Q: What surface does this nanobody cover? Its target is an endospore appendages core domain-containing protein from Bacillaceae.

The target sequence: MCCNNSNCAPQAQLFQECISGNFLGTGTIVTVWSAAAGQYSQGTFSLFNSASSATNATGTINGATEIIAAPGSTVSQSVSTPTAFAITAATGDNGTYCITLYKRVLA

The starting nanobody: EVQLVESGGGLVQPGGSLTLSCAASGFTSSSDSLAWYRQAPGKKRELVAYIYTSGSISYMKSVKGRFTISRDNAKNSVYLQMNSLRAEDTAVYYCAAVLAKEARTYWGQGTLVTVSS

The two are predicted to dock like this:
Amino acid sequence: MCCNNSNCAPQAQLFQECISGNFLGTGTIVTVWSAAAGQYSQGTFSLFNSASSATNATGTINGATEIIAAPGSTVSQSVSTPTAFAITAATGDNGTYCITLYKRVLA
Amino acid sequence: EVQLVESGGGLVQPGGSLTLSCAASGFTSSSDSLAWYRQAPGKKRELVAYIYTSGSISYMKSVKGRFTISRDNAKNSVYLQMNSLRAEDTAVYYCAAVLAKEARTYWGQGTLVTVSS
């Protein structure tokens, strides 16, 4: 026991945030999440395309990296320094997405 | 600004073939996605074929094996070769470009394809 009064220092803490939602495709790319650069250190992006969808759904991470989910499938990808996630799906296709984000904060 | 102009639509008999072309002007890069959509009378617009930024290609079930999408990055153009056409393929066909960095989709004005005896 003992917090040393003269020796307490802040520790970095890892914070996790989870964001999820549904998509209904219209053919148009739709940004579902964005953040300023440097706000998060890591992120994992999951895209589930419903088995009732006719075609693949596309997730776009940071305006560049594509993840492509066939009907009935989930695909996931982790990136450093996430800033955006957008979804493109054909009209009437649907599914869900899940975004897990990490940042470090000195306490 | 990106502009898309479709061409190559027309009247064709069942079993025939057409090639649709879509010329993009403005800023379009090889890392953008390109697609063909169609809208039949009284129906919602549906995806026909999609070229992802990776170069992978996806087709709707009813056209797979009959239609072929391709792109020519030097000409900023996308093509749809349609073979073994059926009456159900009658629709206005639209070219679309998905620019990931802009988070925007651009649409052409459409070209009519009629498959009829």

A: It covers a threonine-rich patch of strands and loops, including the target's hydrophobic I29 and I68 and acidic E66. Both the CDR loops and the framework make contact. Numbering runs sequentially along each chain, with no antibody scheme. Every structure and outcome here is computed, and none has been confirmed by experiment. Each step edits the parent sequence, meaning the best nanobody so far.

Q: Suppose someone swaps in V98W, in CDR3. Is that a predicted upgrade for binding?

A: No, a large predicted downgrade. V98 rests against the target's I29, a natural pairing of small branched hydrophobes. With tryptophan there is no reliable placement of the nanobody, possibly because the rings need more room than the site offers. Valine stays.

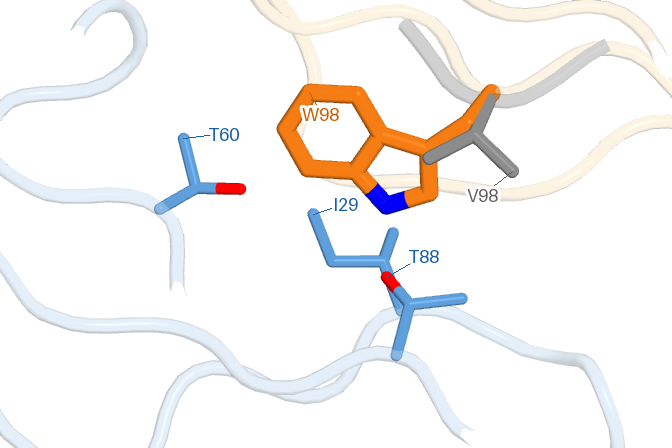
V98W laid onto the parent's pose, with the old side chain gray, the new one orange, and target residues I29, T60 and T88 blue. Only one of the repeated predictions is pictured each time, with dashes for its possible hydrogen bonds; the description keeps to bonds found in a majority of the models.

Q: Is Y50R, in CDR2, neutral as far as modelled binding goes?

A: No, it is predicted to be very detrimental. Y50 only grazes the target's T88, yet arginine leaves the whole docking uncertain. So faint a contact doesn't explain the loss. The edit is dropped.

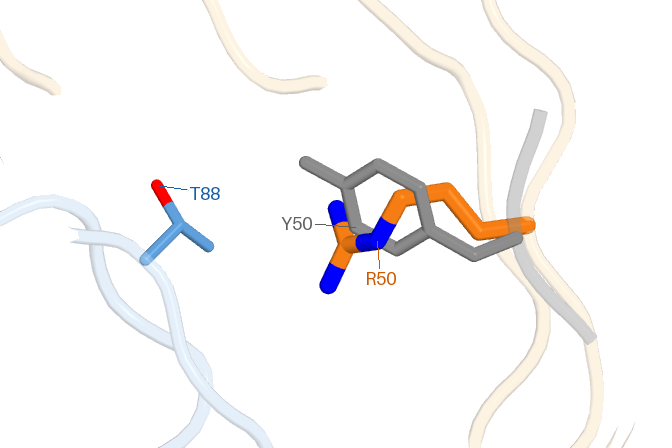
Y50R overlaid on the parent's pose beside target residue T88.

Q: Could T105Y, in CDR3, cost the binder some of its predicted grip?

A: Yes, the modelled grip loosens sharply. T105 lies against the target's T28 and hydrogen-bonds to the backbone of its I29. Tyrosine gives no dependable complex, perhaps because its hydroxyl sits too far out to replace threonine's. Threonine is kept.

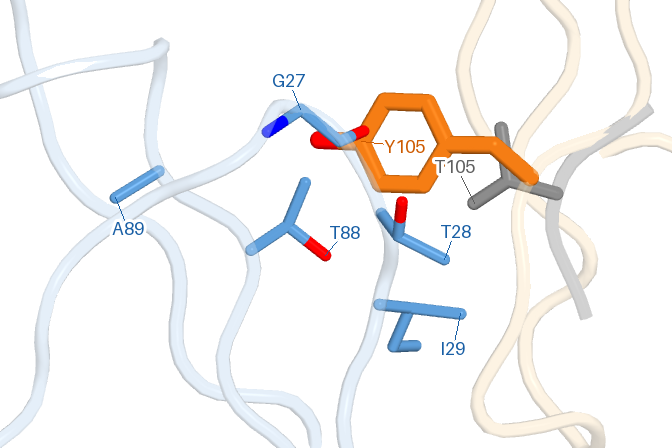
T105Y on the parent's pose, near target residues G27, T28 and I29.

Q: How is computed binding affected by Y52L, in CDR2?

A: Very negatively, in the prediction. Y52 leans on the target's I68, while the leucine variant has no trustworthy pose. Leucine is hydrophobic too, which suggests that hydrophobicity alone cannot replace the ring. The parent sequence stands.

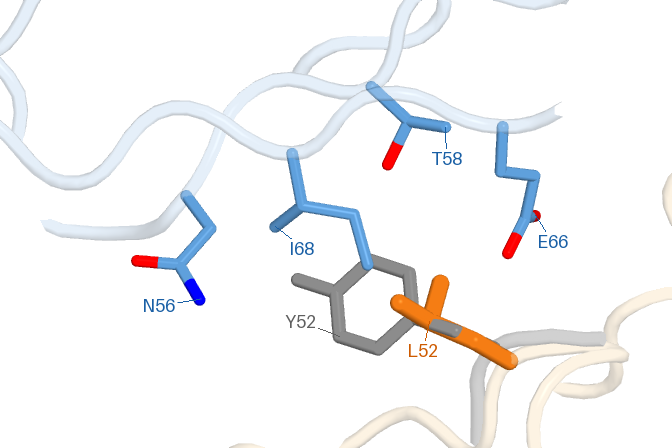
Y52L on the parent's pose, with target residues N56, T58, E66 and I68.

Q: Suppose R104N goes into CDR3. Would that be an upgrade?

A: No, predicted binding takes a steep downgrade. R104 merely brushes the target's I29, but with the shorter, uncharged asparagine the nanobody cannot be placed with confidence. The contacts offer no clear reason. Arginine remains.

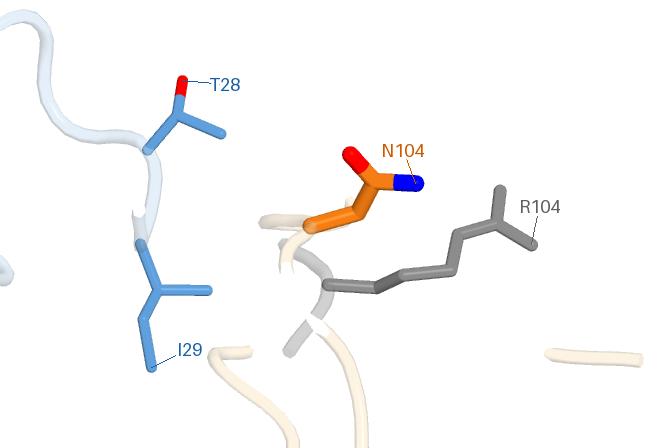
R104N superposed on the parent's pose beside target residues T28 and I29.

Q: Is S33K, in CDR1, a neutral change?

A: No, it is strongly detrimental to predicted binding. S33 hydrogen-bonds to the target's E66. Lysine could in principle pair with that acid, but no convincing complex emerges. The spacing probably suits a short donor, and serine is retained.

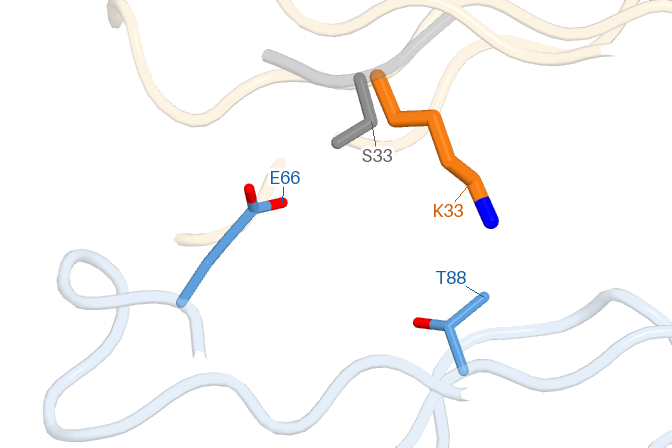
S33K on the parent's pose, with target residues E66 and T88.

Q: Could Y52R cost the binder some of its expected grip?

A: Yes, the predicted grip loosens greatly. The tyrosine that meets the target's I68 gives way to a flexible, charged side chain, and the pose becomes unreliable. Arginine's flat tip seems a poor substitute for an aromatic ring, and it is set aside.

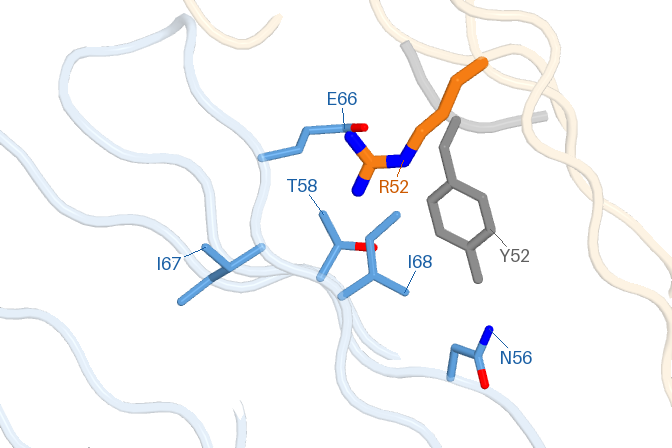
Y52R laid over the parent's pose, near target residues including T58, E66 and I68.

Q: How does Y52I affect modelled binding?

A: Negatively, by a wide predicted margin. Isoleucine might seem a natural partner for the target's I68, but it yields no dependable arrangement. It may lack tyrosine's reach and broad face. The parent sequence is unchanged.

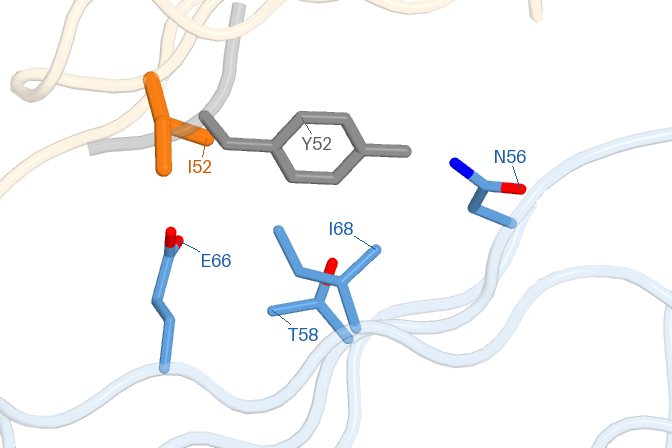
Y52I on the parent's pose, among target residues N56, T58, E66 and I68.

Q: Suppose someone swaps in Y52K instead. Is that an upgrade?

A: No, a major downgrade in computed binding. The docking is too uncertain to show what replaces tyrosine's contact with the target's I68. Any attraction to the target's nearby E66 apparently fails to make up for the ring, so tyrosine stays.

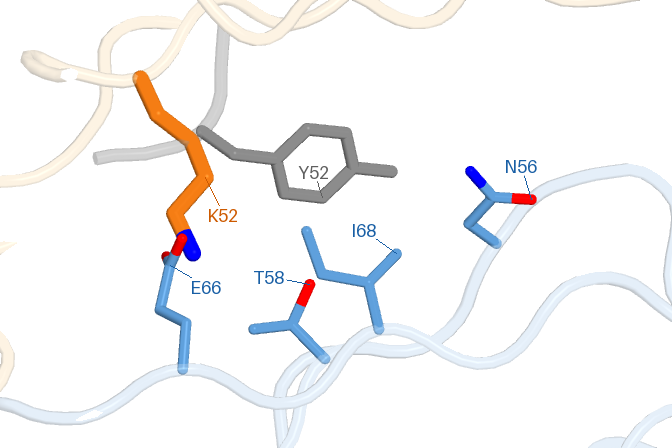
Y52K overlaid on the parent's pose, with target residues N56, T58, E66 and I68.

Q: Is S58Q, in CDR2, neutral for predicted binding?

A: No, it is predicted to be beneficial. S58 hardly reaches the target's T55 and N56, whereas glutamine settles against T55 and hydrogen-bonds to N56. The longer side chain plausibly spans a gap and brings its amide to a polar loop. S58Q joins the parent sequence.

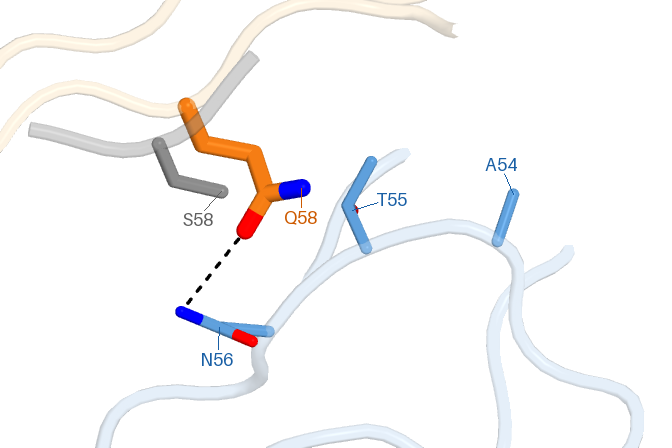
S58Q beside target residues A54, T55 and N56.

Q: With that glutamine in place, could Y52R cost the binder any modelled grip?

A: Yes, the predicted grip again loosens drastically. Tyrosine still sits against the target's I68 in the parent sequence, and arginine still gives no credible pose. The added contacts from binder Q58 do not appear to make the ring dispensable. The edit is discarded.

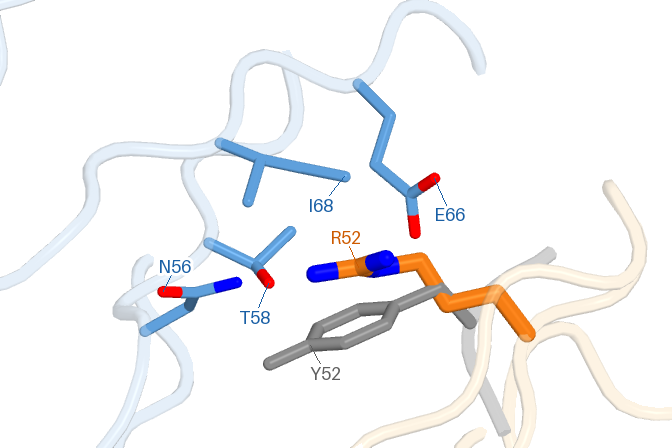
Y52R laid onto the pose of the parent carrying S58Q, with target residues N56, T58, E66 and I68.

Q: How is expected binding affected by D32N, in CDR1?

A: Positively, according to the prediction, though neither aspartate nor asparagine keeps a consistent contact with the target. The differences lie elsewhere. Binder Y52 now touches and hydrogen-bonds to the target's T58, and binder Q58 trades its hydrogen bond with the side chain of the target's N56 for one with that residue's backbone. Removing a negative charge may let the loops settle differently, but the contacts don't establish how. D32N is carried forward.

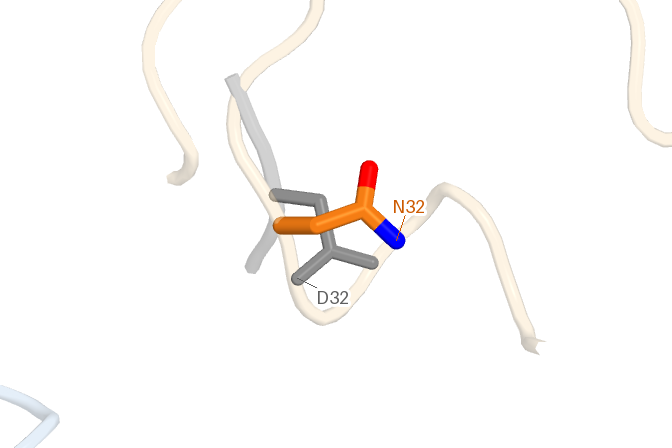
D32N, with no target residue close enough to be drawn.

Q: Suppose K101E goes into CDR3. Would that upgrade the computed binding?

A: No, it is a predicted downgrade. Lysine and glutamate both just skim the target's G63, so the contacts don't account for it. A negative charge might be unwelcome on a loop facing the region around the target's E66. Lysine is kept.

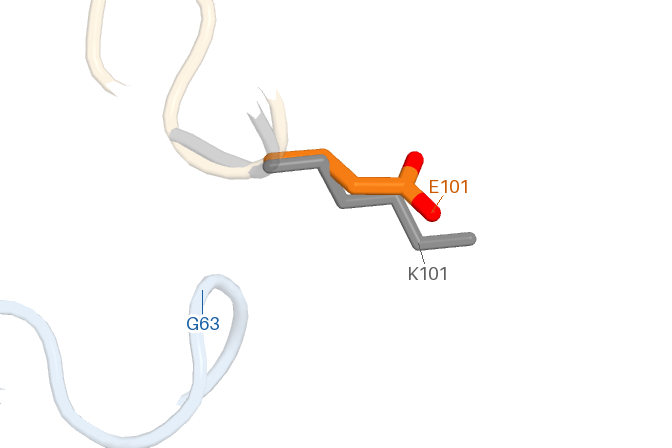
K101E next to target residue G63.

Q: Is Y52K a neutral change now that the parent sequence carries S58Q and D32N?

A: No, it remains highly detrimental to modelled binding. Y52 by now lies against the target's T58, E66 and I68 and hydrogen-bonds to T58. With lysine, no reliable complex appears. A slender charged chain probably cannot supply both the broad surface and the well-placed hydroxyl. Tyrosine stays.

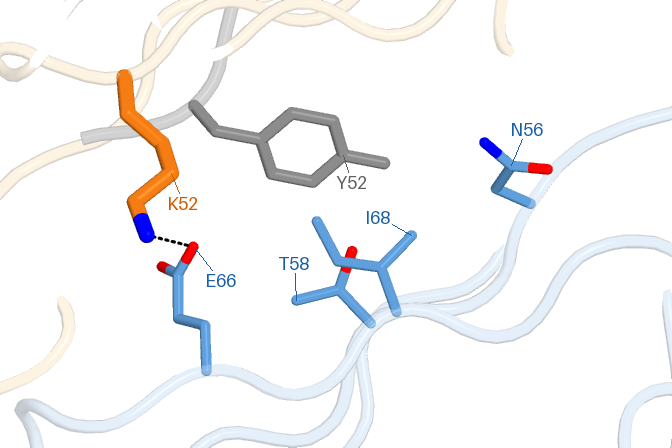
Y52K with target residues N56, T58, E66 and I68.

Q: Could Q58D cost the binder some of its predicted grip?

A: Yes, the computed grip loosens. Q58 nestles against the target's T55 and N56 and hydrogen-bonds to the N56 backbone, while aspartate scarcely reaches either. Binder Y52 also loses its packing and hydrogen bond with the target's T58. Like the original serine, aspartate seems too short, and its charge may add to the problem. Glutamine remains.

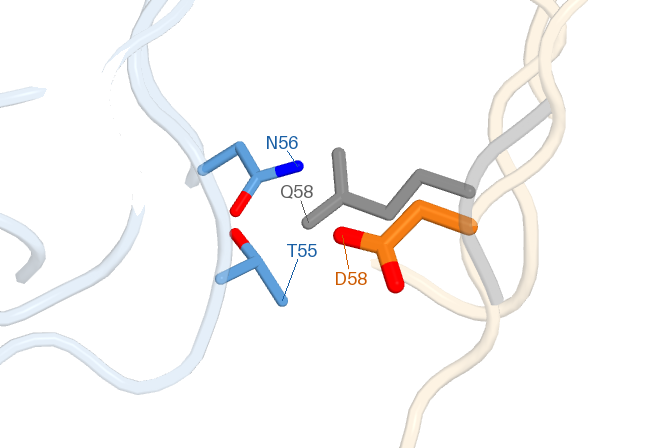
Q58D beside target residues T55 and N56.

Q: How is modelled binding affected by A100L, in CDR3?

A: Positively, as predicted from the structure. Alanine meets only the target's G63. Leucine keeps that contact and extends to the target's T60, A64 and E66, probably covering surface that a lone methyl group leaves open. Even threonine and glutamate have carbon portions for a hydrophobic side chain to rest on. A100L enters the parent sequence.

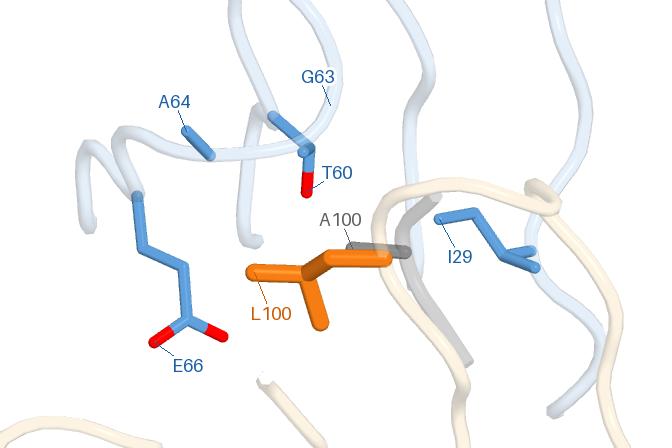
A100L among target residues I29, T60, G63, A64 and E66.

Q: Which design ranks highest overall?

A: The one carrying D32N, S58Q and A100L. Its predicted binding is far better than the starting nanobody's, and its interface is modelled with confidence.

Its sequence: EVQLVESGGGLVQPGGSLTLSCAASGFTSSSNSLAWYRQAPGKKRELVAYIYTSGSIQYMKSVKGRFTISRDNAKNSVYLQMNSLRAEDTAVYYCAAVLLKEARTYWGQGTLVTVSS

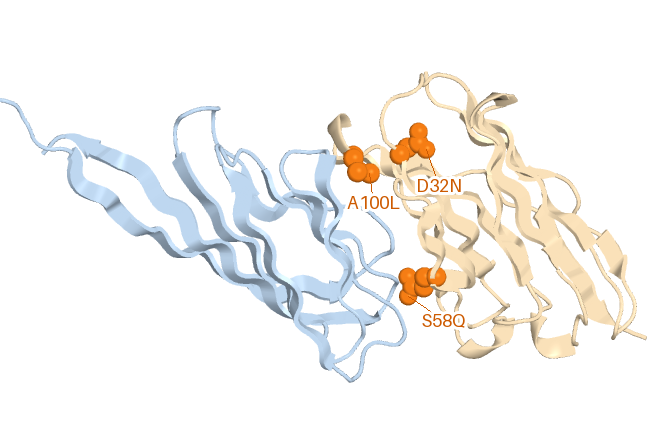
The whole final complex, with the target pale blue, the binder pale orange, and the side chains from D32N, S58Q and A100L as orange spheres.

Q: So what does this target want from a binder?

A: Along the strands, the predictions favor tyrosine at binder position 52, spanning the target's T58, E66 and I68. Leucine, isoleucine, arginine and lysine all fare far worse there. The short hydroxyl-bearing binder residues S33 and T53 hydrogen-bond to the target's E66. At binder position 58, the preference is for a neutral polar side chain long enough to reach the target's T55 and N56.

In CDR3, the favored size depends on the site: compact V98 against the target's I29, small polar T105 by its T28 and I29, and the larger L100 over its T60, G63, A64 and E66. The backbone of binder K101 hydrogen-bonds to that of the target's G63.

The framework completes the modelled interface, though no step tests it. Binder Y37 and W107 cover the target's G27, binder K44 and R45 meet its T91, and binder L47 rests on its T55 and A90.

The predictions argue against large aromatics at binder positions 98 and 105, lysine at 33, and the acidic residues seen at 32, 58 and 101. They also favor keeping binder Y50 and R104, since a light contact does not mean a residue is free to change.